The target is tail fiber protein R.

Target sequence: MSDVSTNLYKSQLLDYYYQRRAESSINKGSRFLISKAVFGTSSLVTKKGDGTYEIGELPKAFELAELTSQFCTINLVPTYSGGIITVRMDLDQSQLQEGKNYPFNTLVVLDNENKPIAIICVQEDSLYVGKTYTAVMAINTTTA

Starting minibinder sequence: MLYNISIEYKDFTLEPLHDVEEDEVLYHARRLREHNGDGVDILVYNVDTGEEYDSKEYQYIPR

Co-folded model of the target and the binder:
């Protein structure tokens, strides 16, 4: 809650998500599963000279290697109802070292092959033991 | 009362803010809209009632 006053958010479903959703429906390639999310930093979020942050236009392609300082990987349990896939992403405090601060500005959603399907960029912040973080993504499968 | 605030994109919605106090809702909704531009909707969800509102002065959105 204390960091809410500085929350700048942009998010993007990547082209790879749409490709794999379509391919899996016709049994092309492996089964497509939304599987994990990884916390870290990326160059998509930059600090300006006046101390504020900028999140530019997000790309439609992203490689996991572009996420640096990766410090927390969580397993996802997506749910489906009424055409909506819901993904809840909670910071896993057990993966953090007490007393250490972890720079965070990018959360990457991965499929079962560890390929990015979505990115969530935020104003850079520090995460640490005792600080909660939750993001929920609801993907509409009926209108695209 | 407490509210959750979401950013609605074309094919998905991100809900980044939870349990926001009523007197802070407009502030956060405005900042999210400023950052994301005209191409998104900002939705406000009353956690206690389940009602969903447009971020502009909490106008009710029927289900």
């Amino acid at each position: 809650m204390s960091d809410v006053s500085t929350n700048l958010y942009k998010s993007q479903l990547l082209d790879y998500y749409y490709q794999r959703r379509a391919e899996s429906s016709i049994n092309k390639g492996s089964r497509f599963l939304i599987s994990k999310a990884v916390f870290g930093t990326s160059s998509l979020v930059t600090k300006k000279g006046d101390g504020t942050y900028e999140i530019g236009e997000l790309p439609k392609a992203f490689e996991l290697a572009e996420l640096t300082s990766q410090f927390c990987t969580i397993n996802l349990v997506p749910t489906y109802s009424g055409g909506i896939i819901t993904v809840r992403m909670d910071l896993d405090q057990s993966q953090l070292q007490e007393g250490k601060n972890y720079p965070f500005n990018t959360l990457v959603v991965l499929d079962n092959e560890n390929k990015p399907i979505a990115i969530i960029c935020v104003q850079e912040d520090s995460l640490y033991v005792g600080k909660t973080y939750t993001a929920v993504m609801a993907i509409n499968t009926t209108t695209a | 009362m407490l509210y959750n605030i979401s950013i609605e994109y074309k094919d998905f919605t991100l809900e980044p803010l939870h349990d926001v106090e009523e007197d802070e809702v407009l502030y956060h909704a405005r900042r999210l809209r400023e950052h994301n531009g005209d191409g998104v909707d900002i939705l406000v969800y009353n956690v206690d009632t389940g009602e969903e509102y447009d971020s502009k002065e909490y106008q009710y959105i029927p289900r």

All structures and binding effects described here are computed predictions, not measurements.

## Candidate 1

Q: Is the binder predicted to hold the target more tightly or more loosely with histidine 18 to glycine and asparagine 36 to histidine?

A: Much more loosely, so the starting design remains the current lead. Its loop residue His18 rests against target Thr134, and its helix residue Asn36 hydrogen-bonds to the backbone of target Tyr9. The variant cannot be placed reliably on the target, and either edit could be responsible.

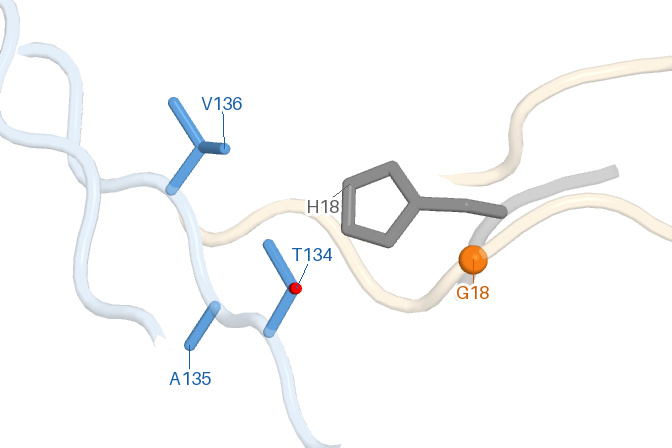
Histidine 18 to glycine, overlaid on the earlier pose near target Thr134, with the old side chain gray, the new residue orange and the target blue. Throughout, dashed lines are the polar contacts of just the one model drawn; the text goes by what most predictions agree on, which may be fewer bonds.

## Candidate 2

Q: Are leucine 14 to methionine and valine 20 to leucine expected to increase affinity?

A: No, a decrease is expected. Binder Leu14, on the second strand, touches target Tyr9 and Ile120. Methionine keeps Ile120 and reaches Val136 and Met137, but leaves Tyr9. Binder His18 also loses target Thr134, and binder Leu32 loses target Tyr9. Loop position 20 makes no lasting contact either way, so methionine is the likelier, though unproven, cause.

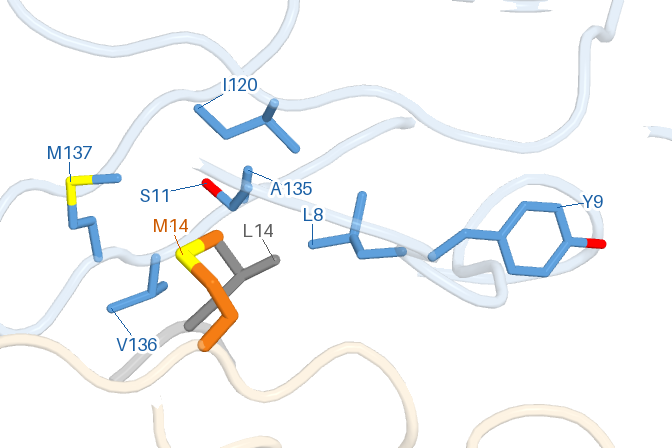
Leucine 14 to methionine, with target Tyr9, Ile120, Val136 and Met137.

## Candidate 3

Q: Is predicted binding gained or reduced with leucine 14 to phenylalanine and leucine 17 to isoleucine?

A: Greatly reduced. On the binder's second strand, Leu14 meets target Tyr9 and Ile120, and Leu17 meets target Asn7. The variant has no dependable bound structure. Both edits stay hydrophobic, which suggests that shape matters here.

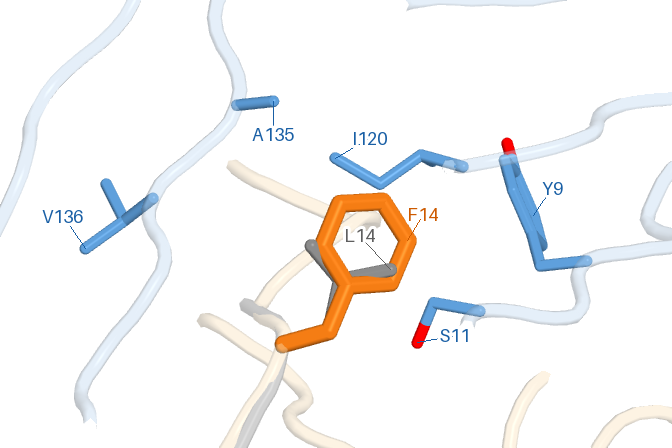
Leucine 14 to phenylalanine, with target Tyr9, Ile120 and Val136.

## Candidate 4

Q: How do phenylalanine 12 to isoleucine and leucine 14 to isoleucine rate for predicted affinity?

A: Strongly negative, most likely. Binder Phe12, on the second strand, lies across target Ser11, Gln12, Leu13, Met137 and Ile139, while binder Leu14 meets Tyr9 and Ile120. The variant's position is uncertain. Isoleucine branches close to the backbone and may fit either site poorly.

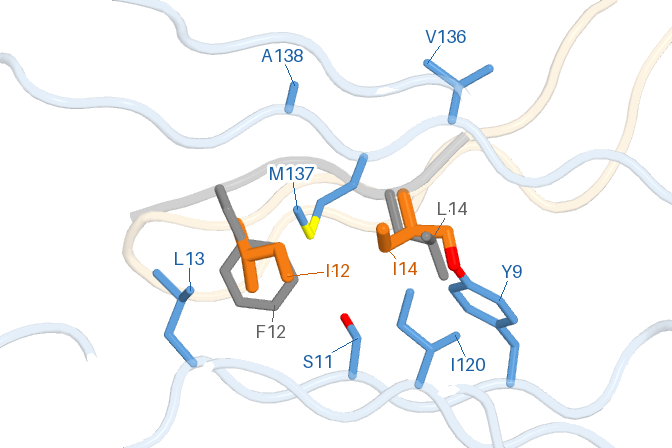
Phenylalanine 12 and leucine 14, each to isoleucine, with target Tyr9, Leu13, Ile120 and Met137.

## Candidate 5

Q: Do isoleucine 7 to valine and leucine 32 to isoleucine make predicted binding tighter or looser?

A: Looser. Binder Ile7, on the first strand, only grazes target Tyr9, while binder Leu32 leans on it from the first helix. Both edits reshape the hydrophobic surroundings of that tyrosine, but with no trustworthy placement, their effects cannot be separated.

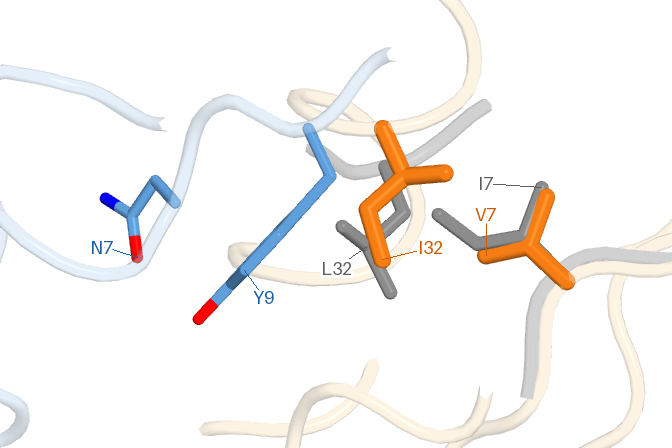
Leucine 32 to isoleucine and isoleucine 7 to valine, with target Asn7 and Tyr9.

## Candidate 6

Q: Should we expect higher affinity from histidine 18 to leucine and histidine 35 to phenylalanine?

A: No, a large decrease is expected. Binder His18 touches target Thr134, and binder His35, on the first helix, touches target Leu8, Tyr9, Lys10 and Ile55. The variant finds no convincing bound arrangement. A larger ring may crowd position 35, or position 18 may miss its histidine.

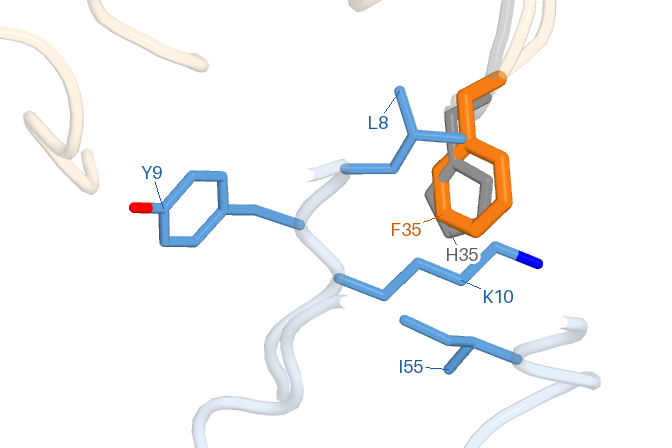
Histidine 35 to phenylalanine, with target Leu8, Tyr9, Lys10 and Ile55.

## Candidate 7

Q: Does proline 16 to alanine bring a predicted gain or reduction in binding?

A: A gain, and this becomes the current lead. Both residues touch target Tyr9, so that contact does not explain the change. Position 16 lies in the binder's second strand, which pairs with the target strand carrying Val136 and Ala138. Proline restricts the backbone and lacks an amide hydrogen, so alanine may let the strand settle more comfortably.

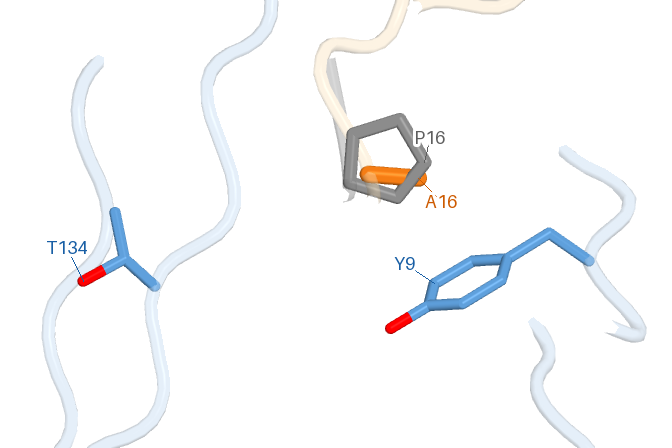
Proline 16 to alanine, with target Tyr9 and Thr134.

## Candidate 8

Q: Are phenylalanine 12 to tyrosine and leucine 17 to valine positive, negative or null for predicted affinity?

A: Very negative, most likely. In the current lead, Phe12 sits against target Leu13, Met137 and Ile139, among others, and Leu17 reaches target Asn7 and Tyr9. No reliable complex emerges for the variant. Tyrosine's hydroxyl may be unwelcome in a largely hydrophobic site, or valine may be too short.

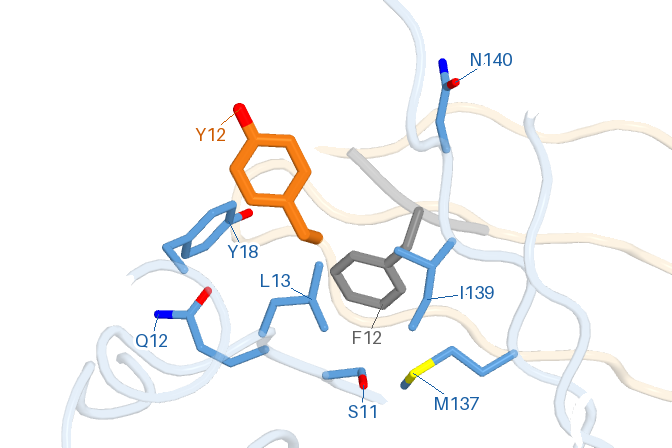
Phenylalanine 12 to tyrosine, overlaid on the earlier pose near target Leu13, Met137 and Ile139.

## Candidate 9

Q: With threonine 13 to serine and histidine 18 to phenylalanine, is the modelled grip tighter or looser?

A: Looser. Binder Ser13 keeps threonine's backbone hydrogen bond to target Ala138. Binder Phe18 still touches target Thr134, but lacks the hydrogen bond to its backbone that His18 makes in the current lead. That loss may contribute, as may serine's weaker preference for strands.

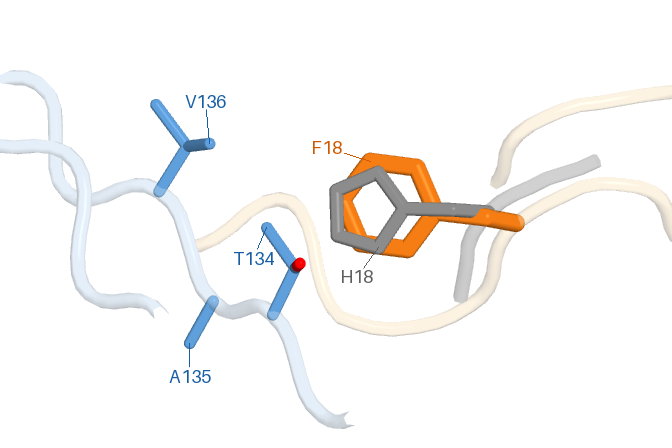
Histidine 18 to phenylalanine, with target Thr134, Ala135 and Val136.

## Candidate 10

Q: Is affinity expected to rise with phenylalanine 12 to proline and arginine 31 to alanine?

A: No, a steep fall is expected. Binder Phe12 covers the patch around target Met137, and binder Arg31, on the first helix, touches and hydrogen-bonds to target Asn7. The variant cannot be positioned with confidence. Proline removes the aromatic ring and may distort the strand, while alanine cannot make arginine's side-chain hydrogen bonds.

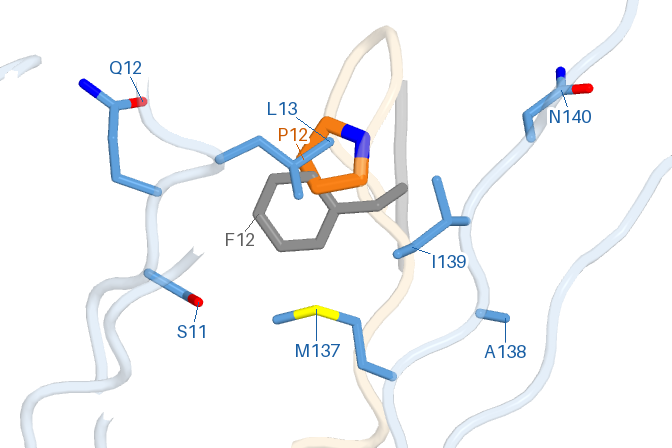
Phenylalanine 12 to proline, overlaid on the earlier pose near target Leu13, Met137 and Ile139.

## Candidate 11

Q: Is modelled binding gained or reduced with histidine 35 to valine?

A: Gained, and the edit joins Ala16 in the current lead. Binder His35 touches target Leu8, Lys10 and Ile55, whereas valine keeps Leu8 and Lys10 but gives up Ile55. A compact nonpolar group may suit Leu8 and the hydrocarbon stretch of Lys10 better than a polar ring does.

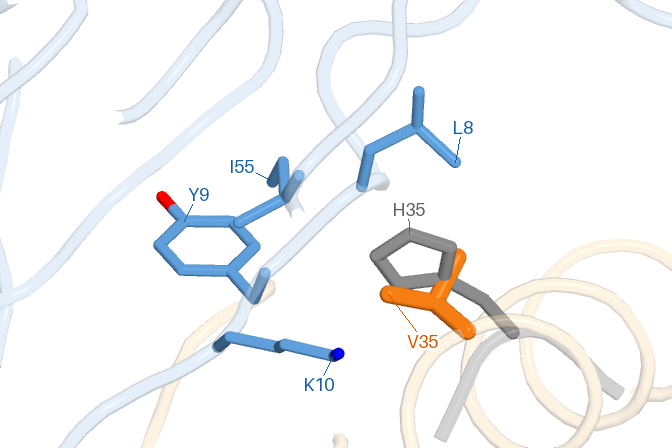
Histidine 35 to valine, with target Leu8, Lys10 and Ile55.

## Candidate 12

Q: How does leucine 14 to phenylalanine, on its own, rate for predicted affinity?

A: Strongly negative, most likely. Binder Leu14 fits against target Tyr9 and Ile120, and phenylalanine leaves no credible bound structure. The rigid ring probably does not fit that space. This edit alone could therefore account for candidate 3, leaving the effect of Ile17 unknown.

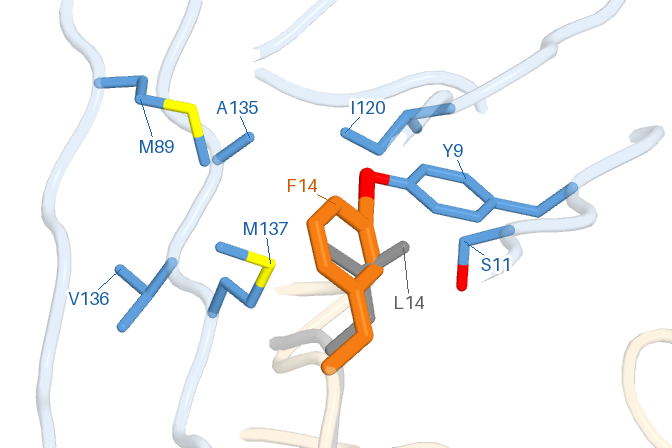
Leucine 14 to phenylalanine, with target Tyr9, Met89, Ile120 and Met137.

## Candidate 13

Q: Is binding predicted to tighten or loosen with phenylalanine 12 to valine and leucine 32 to asparagine?

A: To loosen considerably. Valine offers less surface than binder Phe12 to target Leu13, Met137 and Ile139, and asparagine puts a polar amide where binder Leu32 meets target Tyr9. Either could matter, and the variant's placement is too uncertain to say which.

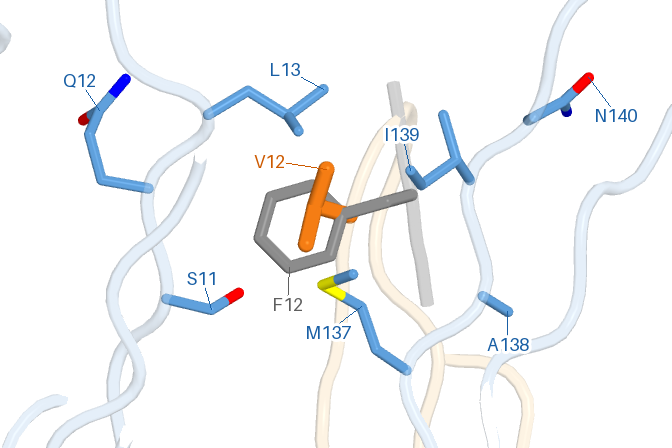
Phenylalanine 12 to valine, with target Leu13, Met137 and Ile139.

## Candidate 14

Q: Are isoleucine 7 to valine and glutamate 15 to glutamine expected to raise affinity?

A: Yes, an increase is expected, and both enter the current lead. Where binder Ile7 only brushes target Tyr9, Val7 rests against it and hydrogen-bonds to it through the binder's backbone. Binder Gln15 drops a negative charge but keeps the backbone pairing with target Val136. The backbones of binder Ile5 and Leu14 also gain hydrogen bonds to target Tyr9, Leu14 reaches target Met137, and binder Arg31 stops resting on target Asn7.

The smaller valine may let the tyrosine nestle in, though neither edit is tested alone. Val7 also appears in candidate 5, which casts suspicion on Ile32 there, although the backgrounds differ.

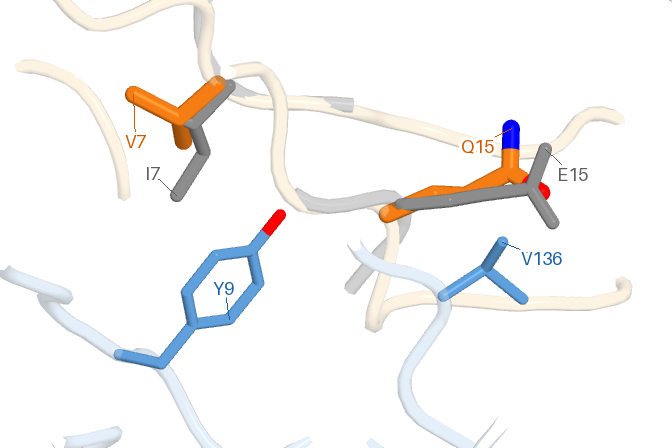
Glutamate 15 to glutamine and isoleucine 7 to valine, with target Tyr9 and Val136.

## Candidate 15

Q: Do histidine 28 to leucine and proline 62 to arginine add to predicted binding or reduce it?

A: They add to it, and both are carried forward in the current lead. Position 28, on the binder's first helix, only skims target Thr6 and Leu8 with either residue. Position 62, on its second helix, has no consistent target contact before or after. The contacts do not explain this gain.

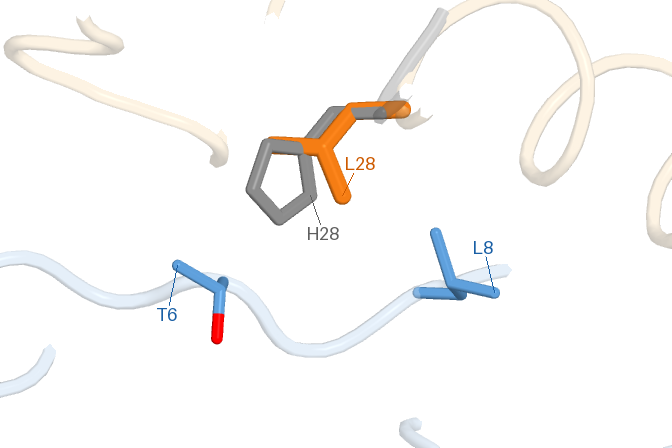
Histidine 28 to leucine, with target Thr6 and Leu8.

## Candidate 16

Q: What rating do phenylalanine 12 to methionine and arginine 31 to isoleucine earn for predicted affinity?

A: Strongly negative, most likely. In the current lead, Phe12 still covers its patch around target Met137, and Arg31 lies against target Leu8. The variant has no well-defined place on the target. Flexible methionine may be a poor substitute for a flat ring, but isoleucine could also disturb the helix.

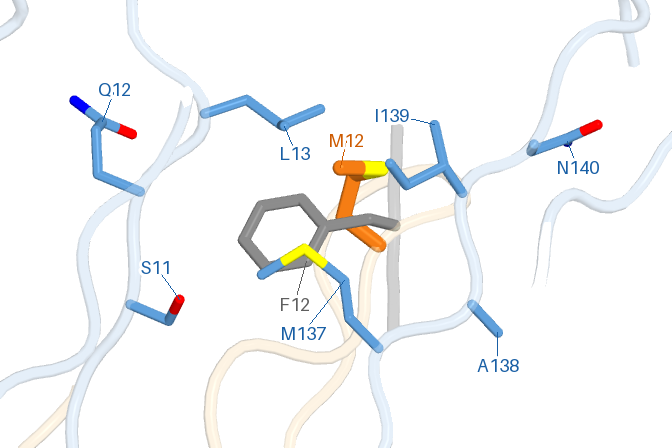
Phenylalanine 12 to methionine, overlaid on the earlier pose near target Leu13, Met137 and Ile139.

## Candidate 17

Q: Does phenylalanine 12 to alanine make computed binding tighter or looser?

A: Far looser. Alanine removes the binder ring that spans target Ser11, Gln12, Leu13, Met137 and Ile139, and no reliable complex remains. Because this edit stands alone, it is the clearest sign that Phe12 anchors the interface, and it fits the losses in every other candidate that replaces it.

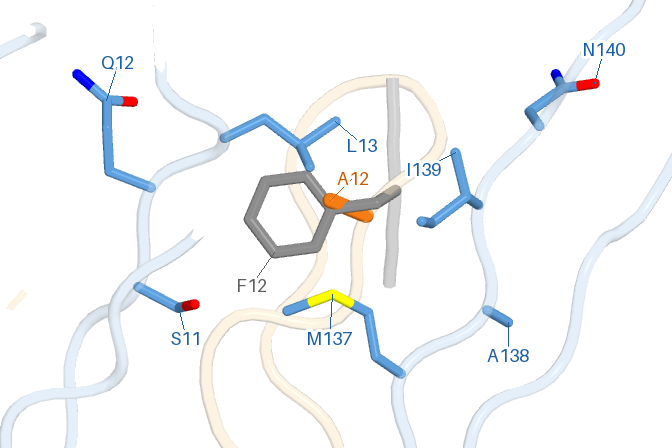
Phenylalanine 12 to alanine, overlaid on the earlier pose near target Leu13, Met137 and Ile139.

## The resulting design

The best design overall is candidate 15: MLYNISVEYKDFTLQALHDVEEDEVLYLARRLREVNGDGVDILVYNVDTGEEYDSKEYQYIRR

It carries Val7, Gln15, Ala16, Leu28, Val35 and Arg62. It is predicted to bind far better than the starting design, and its interface is modelled with confidence.

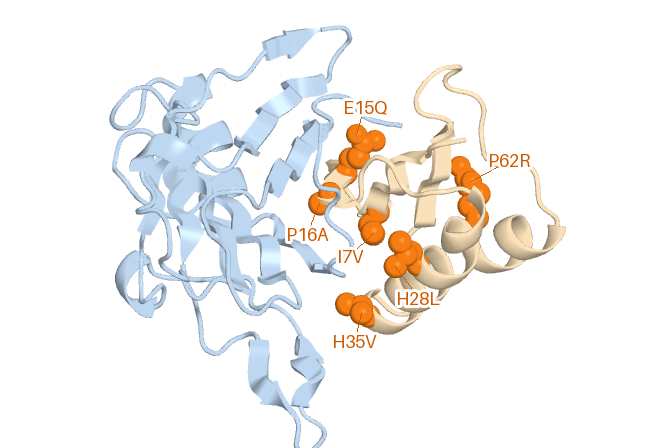
The whole final complex, with the target pale blue, the binder pale orange and side chains that differ from the start as orange spheres.

## What this target wants

The predictions favor a binder that pairs with the target's exposed strand. Binder Asp11, Thr13 and Gln15 make backbone hydrogen bonds to target Asn140, Ala138 and Val136, respectively, and Asp11 also bonds to target Tyr18. Along this stretch of the binder, the preferred side chains are phenylalanine at 12 for the Leu13, Met137 and Ile139 patch, leucine at 14 beside Ile120, and alanine rather than proline at 16.

They also favor enclosing target Tyr9. Binder Val7, Leu14, Ala16, Leu17 and Leu32 surround it with aliphatic side chains, while backbone groups at 5, 7, 14 and 16 hydrogen-bond to it. Binder Asn36 and Tyr9 bond to the backbones of target Tyr9 and Ser11, respectively. At binder position 35, compact, nonpolar valine is preferred over histidine against target Leu8 and Lys10.

The clearest things to avoid are removing the ring at binder position 12 and introducing one at 14. Replacing binder Leu17, His18, Arg31 or Leu32 also accompanies weaker predicted binding, but always alongside another edit, so the case for keeping them is more tentative.